Minibinder design against an SDR family NAD(P)-dependent oxidoreductase

Target sequence: MTFPVLEGKVAIVTGAPMGMGESTAKLFAEAKAKVVIADFNEEKGCQVAEEIKAAGGEATFVKVDISNSEQVQEMVTFTVETYGKRVATQNMSTVT

Starting minibinder: MEIYTVKSPPDLKIFRRKLKEAIKLVSKKGDVYLPIPRIDKDGNWVVEIQIPDEKGRVNLEFLN

This is the structural model for those sequences.
Amino acid sequence: MTFPVLEGKVAIVTGAPMGMGESTAKLFAEAKAKVVIADFNEEKGCQVAEEIKAAGGEATFVKVDISNSEQVQEMVTFTVETYGKRVATQNMSTVT
Amino acid sequence: MEIYTVKSPPDLKIFRRKLKEAIKLVSKKGDVYLPIPRIDKDGNWVVEIQIPDEKGRVNLEFLN
């Protein structure tokens, strides 16, 4: 059986360069979410994004100071505004 | 805004199993997820899966 319960959705994962953060990002990708890896460590964060893509998932890396709650909040707000518009438009134009 | 908390021993197999079940539950809500992993005082692996509200608001007080 499939596990694509998050297809068309987005997950923003912090701490992904570490063991459980990496597993979290990969599981959300296995669920078919588009995964945004938000971390300060660019080298390791990009590596996780590439591993997700190599496994057939969808991922991108964004360098963010995750100790700065304002930066994290701004990223989440932008994602919700962007994604909410897309979902609403899609529902109106592709009913059933 | 909602928060779903996953708490697991520090074992990747158990963690993945518990997180997968939590993903299935939260999949019924929202379109954007902010899973925030941390380790609690007892050494358990915890993921707080935040579902932002319509304005993108989340609880980030723990980021210090």

All structures here are predictions, and every outcome was computed from them rather than measured.

1. The first edit was Tyr33→Phe, in the binder's second strand. The tyrosine lay against target Leu6, Lys9, Ala11 and Phe28, and its backbone paired with target Val10 and Ile12. In this binder, the edit was predicted to be neutral for binding, so the starting design remained the running best. Phenylalanine kept the pairing and all the contacts except Ala11, while binder Asp31 gained a salt bridge to target Lys9. The ring apparently mattered more than its hydroxyl.

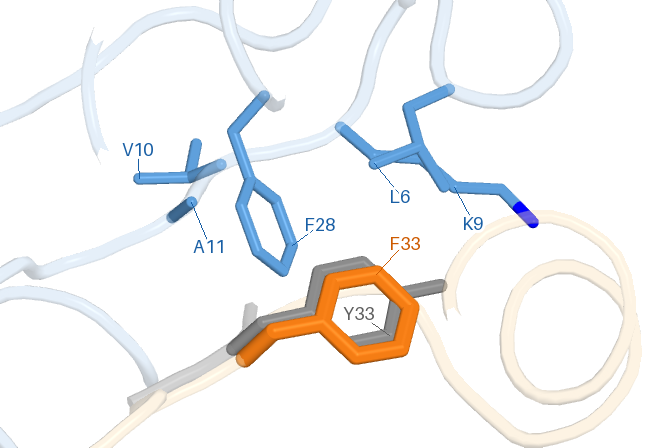
Tyr33→Phe beside target Leu6, Lys9, Val10, Ala11 and Phe28, with the old side chain gray, the new one orange and target residues blue. Here and below, any dashes link polar atoms that lie close in one sampled model; the discussion ignores those that don't recur across predictions.

2. Next came Tyr33→Leu together with Arg38→Tyr, farther along the same strand, where the arginine only grazed target Met20. Predicted binding was far weaker, and both edits were dropped. Tyr38 was just as peripheral, but Leu33 touched only target Ile12 and lost its backbone pairing. Target Val10 switched its backbone partner from binder Asp31 to Val32, and binder Ser27 and Gly30 lost their hydrogen bonds to target Lys9. Losing the ring may have let the strand slip, although this variant cannot separate the two edits.

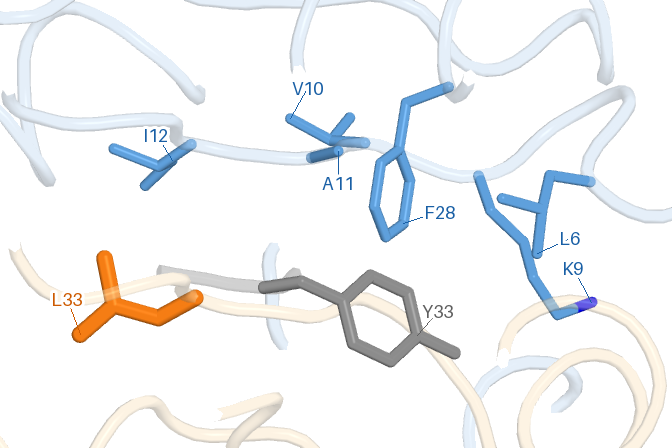
Tyr33→Leu with target Leu6, Lys9, Val10, Ala11, Ile12 and Phe28.

3. Val58→Ile changed a residue in the binder's C-terminal loop that made a backbone hydrogen bond to target Gln73. Taken alone, the variant was expected to bind about as tightly as the running best, and it was not kept. Isoleucine reached target Val76 but gave up the hydrogen bond, and binder Leu34 lost its own contact with Val76. Gains and losses seem to have cancelled.

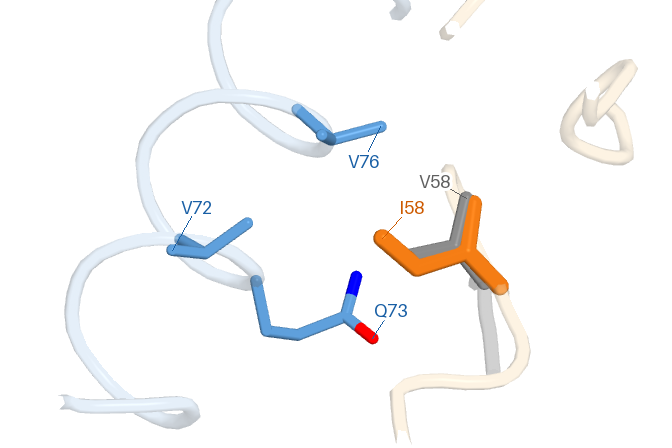
Val58→Ile near target Val72, Gln73 and Val76.

4. Val58→Ile was then combined with Pro35→Val in the second strand, where the proline rested against target Val13, Thr24 and Phe28. The pair was a predicted improvement and became the running best. Val35 still touched Val13 and Phe28 and added backbone hydrogen bonds with target Ile12 and Thr14. Binder Pro37 and Val47 now met target Thr24, and Ile58 lay against target Gln73 and Val76. Proline has no amide hydrogen to donate, so replacing it plausibly let the strand pairing extend. Since Val58→Ile had been neutral alone, Pro35→Val was the likelier source of the gain, though the two may have cooperated.

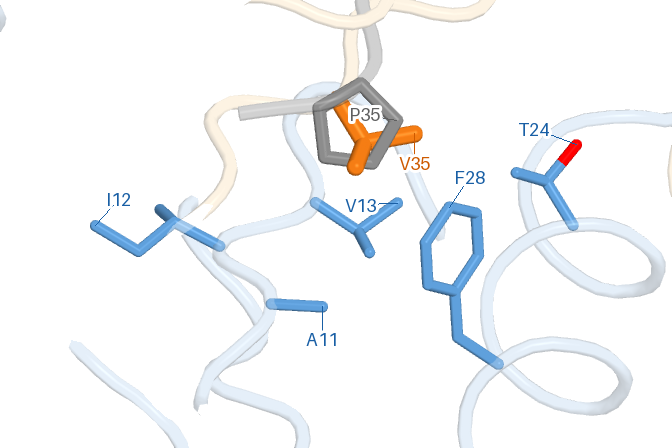
Pro35→Val among target Ala11, Ile12, Val13, Thr24 and Phe28.

5. Tyr33→Phe was tried on this new background, where the tyrosine touched target Leu6 and Lys9 and also hydrogen-bonded to that lysine. Computed binding was about the same, and tyrosine stayed. Phenylalanine preserved the packing and the backbone pairing but lost the bond to Lys9, which again formed a salt bridge with binder Asp31. Either that compensated or the tyrosine's bond was worth little.

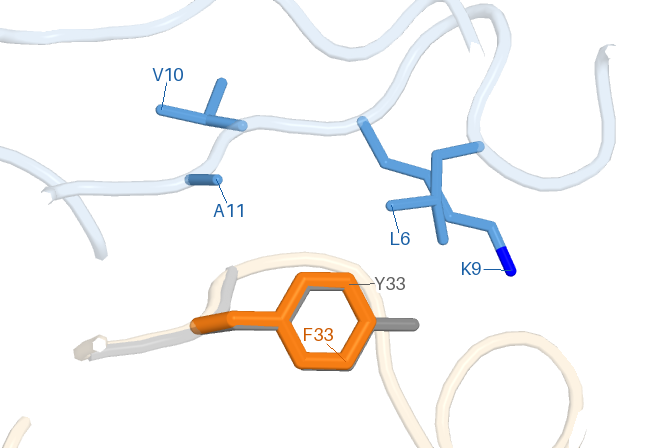
Tyr33→Phe with target Leu6, Lys9, Val10 and Ala11.

6. Phe15→Asn replaced a ring on the binder's helix that leaned on target Met20. The variant was predicted to hold the target about as tightly as the running best and was set aside. Asparagine scarcely reached Met20, but neighboring binder Arg16 gained hydrogen bonds to target Ser23 and a contact with target Leu27. The ring looked dispensable, perhaps because the arginine made up for it.

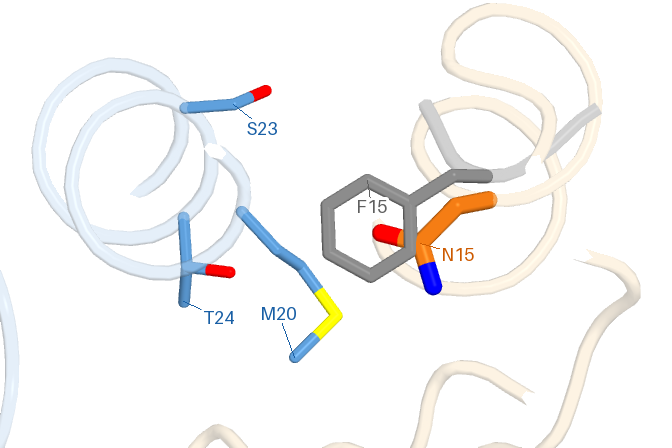
Phe15→Asn near target Met20, Ser23 and Thr24.

7. Ile23→Leu and Lys29→Arg came together. The isoleucine, on the helix, sat in a hydrophobic patch of target Phe3, Leu6, Leu27 and Phe28, while the lysine, in the following loop, only brushed target Lys9. The pair made no clear difference to predicted binding, and neither edit was kept. Leu23 retained the patch apart from Leu27, Arg29 stayed marginal, and the salt bridge between binder Asp31 and target Lys9 reappeared. Both swaps conserved the chemistry, which probably explains the tolerance.

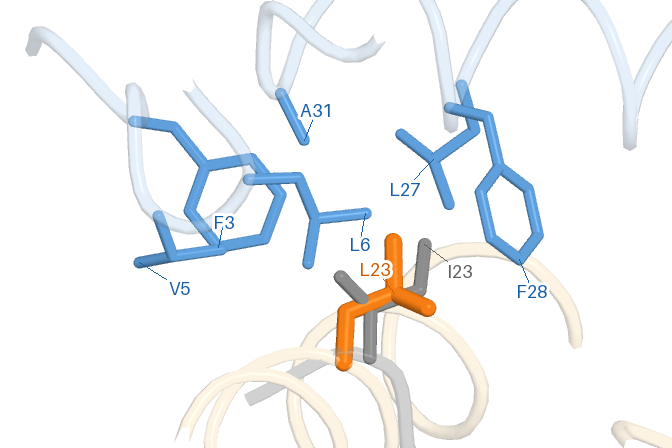
Ile23→Leu against target Phe3, Leu6, Leu27 and Phe28.

8. Gly56→His put a side chain on a loop residue whose backbone hydrogen-bonded to target Gln73. Modelled binding was weaker, so glycine stayed. Histidine kept the bond and added contacts with target Thr77 and Val80, so the contacts do not explain the loss. The loop may need a backbone conformation that glycine adopts more easily, or a polar ring may sit poorly against that helix.

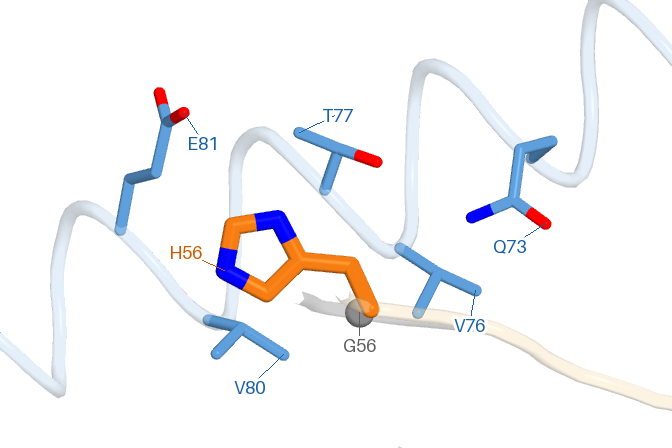
Gly56→His beside target Gln73, Val76, Thr77 and Val80.

9. Ile58→Ala trimmed the side chain lying against target Gln73 and Val76. This variant was expected to bind less tightly than the running best and was discarded. Alanine made only a backbone hydrogen bond to Gln73, though binder Leu60 picked up contact with that residue and Leu63 with target Val72. Valine and isoleucine had been comparable earlier, so the position probably needs some branched hydrophobic bulk, whether to cover the target or to support the loop.

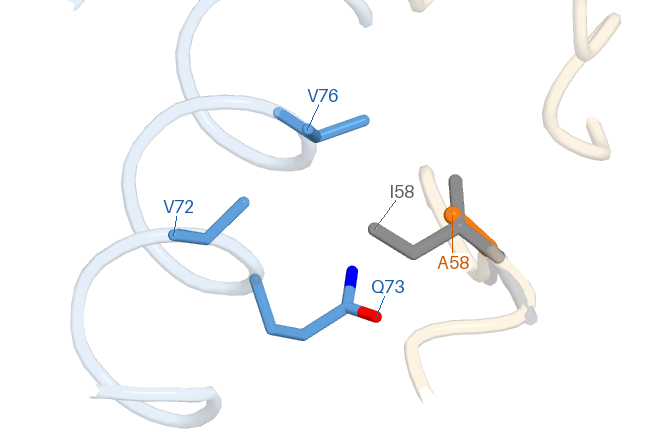
Ile58→Ala near target Val72, Gln73 and Val76.

10. Gly30→Gln altered the loop between the helix and the second strand, where the glycine backbone hydrogen-bonded to target Lys9. The edit was a predicted setback and was not kept. Glutamine lost that bond and made only glancing contact with target Lys9 and Ala88. Binder Asp31 also left target Tyr83, and binder Lys20 left target Leu27. Glycine's flexibility likely lets this turn present its backbone to the lysine.

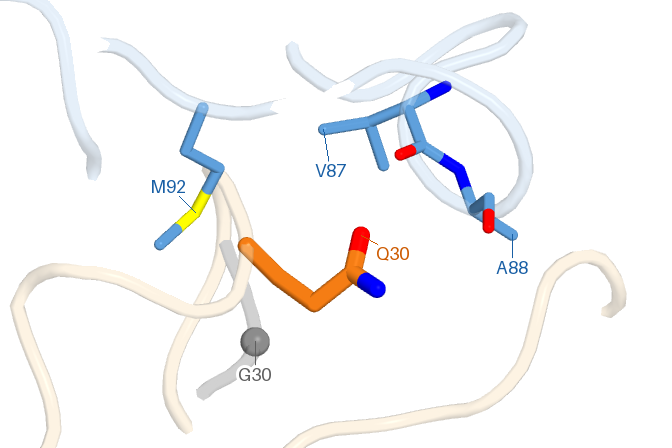
Gly30→Gln with target Val87, Ala88 and Met92.

11. Val35→Ile enlarged the strand residue that paired with target Ile12 and Thr14 and touched target Val13 and Phe28. Predicted binding was essentially unchanged, and valine was retained. Isoleucine kept all of this and added a contact with Ile12 and another hydrogen bond to Thr14. Both residues are β-branched and can donate a backbone hydrogen bond, which seems to matter more here than an extra carbon.

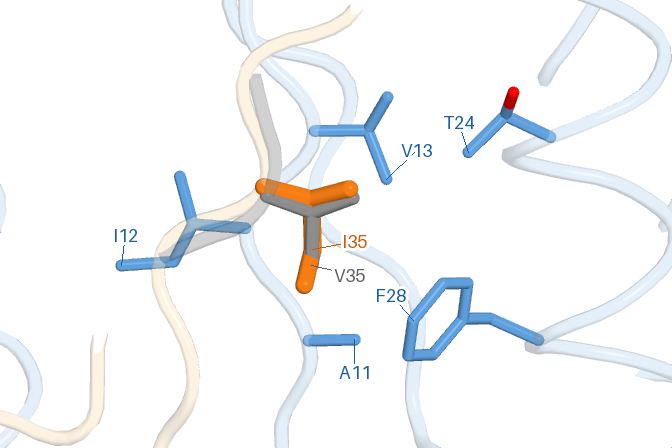
Val35→Ile among target Ala11, Ile12, Val13, Thr24 and Phe28.

12. Leu60→Phe changed a residue in the C-terminal loop that rested on target Ser69 and Val72. On its own, the variant was predicted to bind more tightly, and it became the running best. Phenylalanine kept both contacts and extended to target Gln73, which binder Ile58 no longer packed against. The broader ring probably covered this face of the target helix more completely.

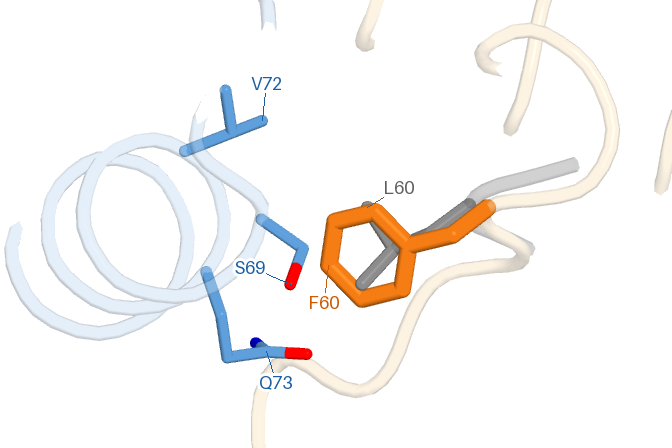
Leu60→Phe against target Ser69, Val72 and Gln73.

13. Asp11→Asn removed a charge from a binder loop residue with no persistent target contact. The edit set predicted binding back, and aspartate stayed. Asparagine did not reach the target either, while distant binder Leu63 traded target Ser67 and Ser69 for Val72. The contacts offer no clear explanation, though an effect on the binder's own fold or charge is possible.

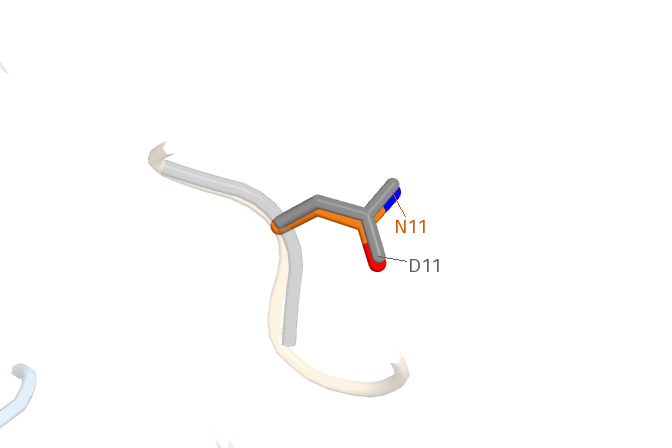
Asp11→Asn, with no target residue close enough to be drawn.

14. Tyr33→Ile replaced the ring that lay against target Leu6 and Lys9. Computed binding was weaker, and the edit was dropped. Isoleucine held the backbone pairing with target Val10 and Ile12 and still touched Leu6, but lost Lys9. Binder Ile49 also lost target Phe28, and Phe60 lost target Val72. With phenylalanine tolerated twice and both aliphatic variants faring worse, this site appeared to prefer a flat ring that can span the leucine and the lysine's hydrocarbon stem.

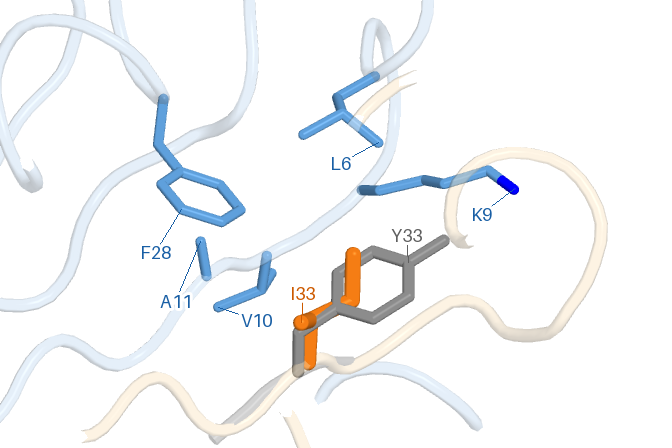
Tyr33→Ile with target Leu6, Lys9, Val10, Ala11 and Phe28.

15. Trp45→Lys, in the binder's third strand, exchanged a large ring touching target Met20 for a flexible, charged chain. The variant was expected to match the running best in binding and was not adopted. Lysine still touched Met20 and binder Ile39 joined it, while binder Val47 lost target Thr24. As at position 15, Met20 did not seem to require an aromatic partner.

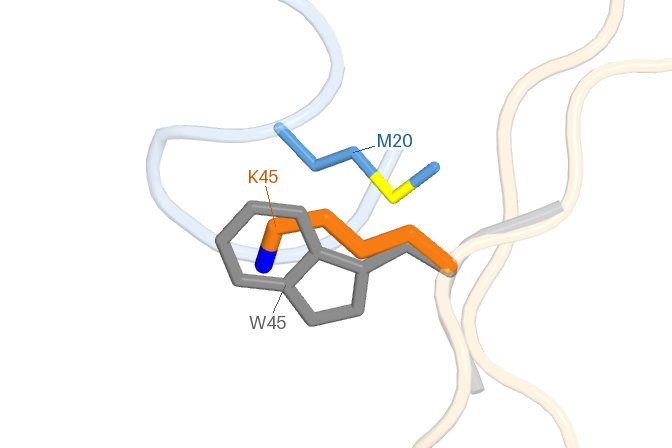
Trp45→Lys beside target Met20.

16. Met1→Pro changed the binder's N-terminal residue, which had no lasting contact with the target. The edit improved predicted binding and was carried forward as the running best. Proline made no steady contact either, and the only gain was a backbone hydrogen bond from binder Ile58 to target Gln73. Any effect was presumably indirect, and the contacts do not establish its cause.

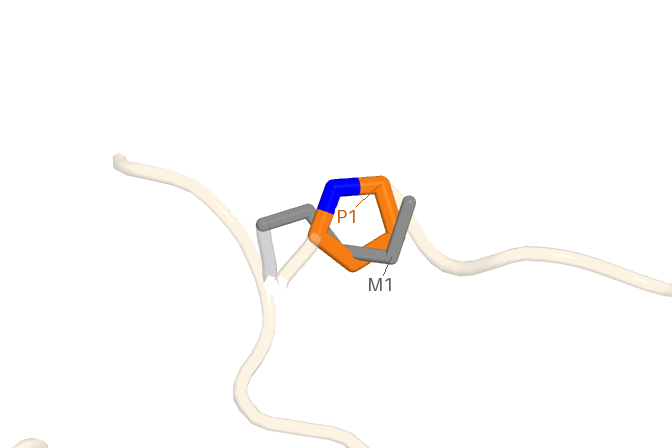
Met1→Pro, with no target residue near enough to be shown.

17. Pro37→Met replaced a second-strand residue nestled among target Val13, Thr14, Met20, Gly21 and Thr24. Binding was predicted to be weaker, so proline remained. Methionine kept the last three contacts and reached target Gly15, but lost Val13 and Thr14. The compact, rigid ring probably fitted this junction of target strand and helix better than a long, flexible chain.

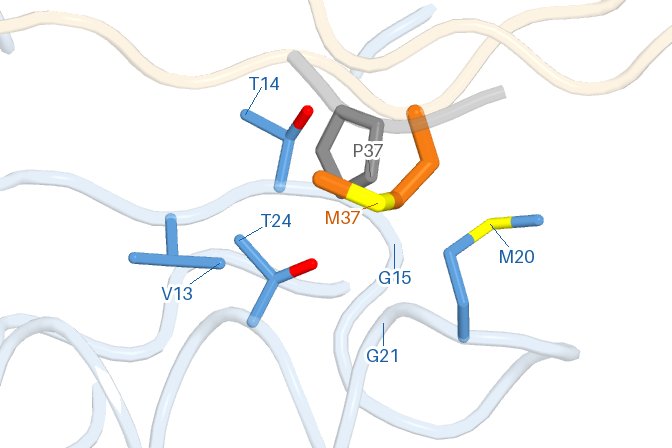
Pro37→Met among target Val13, Thr14, Gly15, Met20, Gly21 and Thr24.

The best design overall was the variant from trial 16, carrying Met1→Pro, Pro35→Val, Val58→Ile and Leu60→Phe. It was predicted to bind far better than the starting design, with a confidently modelled interface.

Final minibinder: PEIYTVKSPPDLKIFRRKLKEAIKLVSKKGDVYLVIPRIDKDGNWVVEIQIPDEKGRINFEFLN

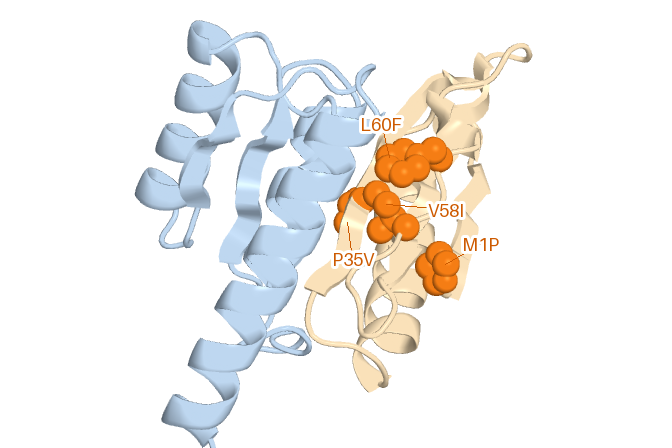
The whole final complex, with the target pale blue, the binder pale orange and the side chains that differ from the start shown as orange spheres.

For this target, the predictions favored a binder strand paired with target Val10 through Thr14. Along that strand they favored an aromatic ring at 33, a β-branched residue such as valine or isoleucine instead of proline at 35, and a compact proline at 37. On the binder's helix, an aliphatic side chain at 23 suited the patch around target Phe3, Leu6 and Phe28. Against the target helix running from Ser69 to Tyr83, the models preferred a branched hydrophobic residue at binder 58 and phenylalanine at 60, with Val32, Leu34 and Pro52 supplying further nonpolar cover that was never varied.

Binder positions 15 and 45, beside target Met20, each accepted a polar replacement, while Pro1 and Asp11 were preferred for reasons the contacts left open. The predictions argued against an aliphatic residue at 33, a long side chain at 37, trimming 58 to alanine, and replacing the loop glycines at 30 and 56, at least with the larger polar residues tried.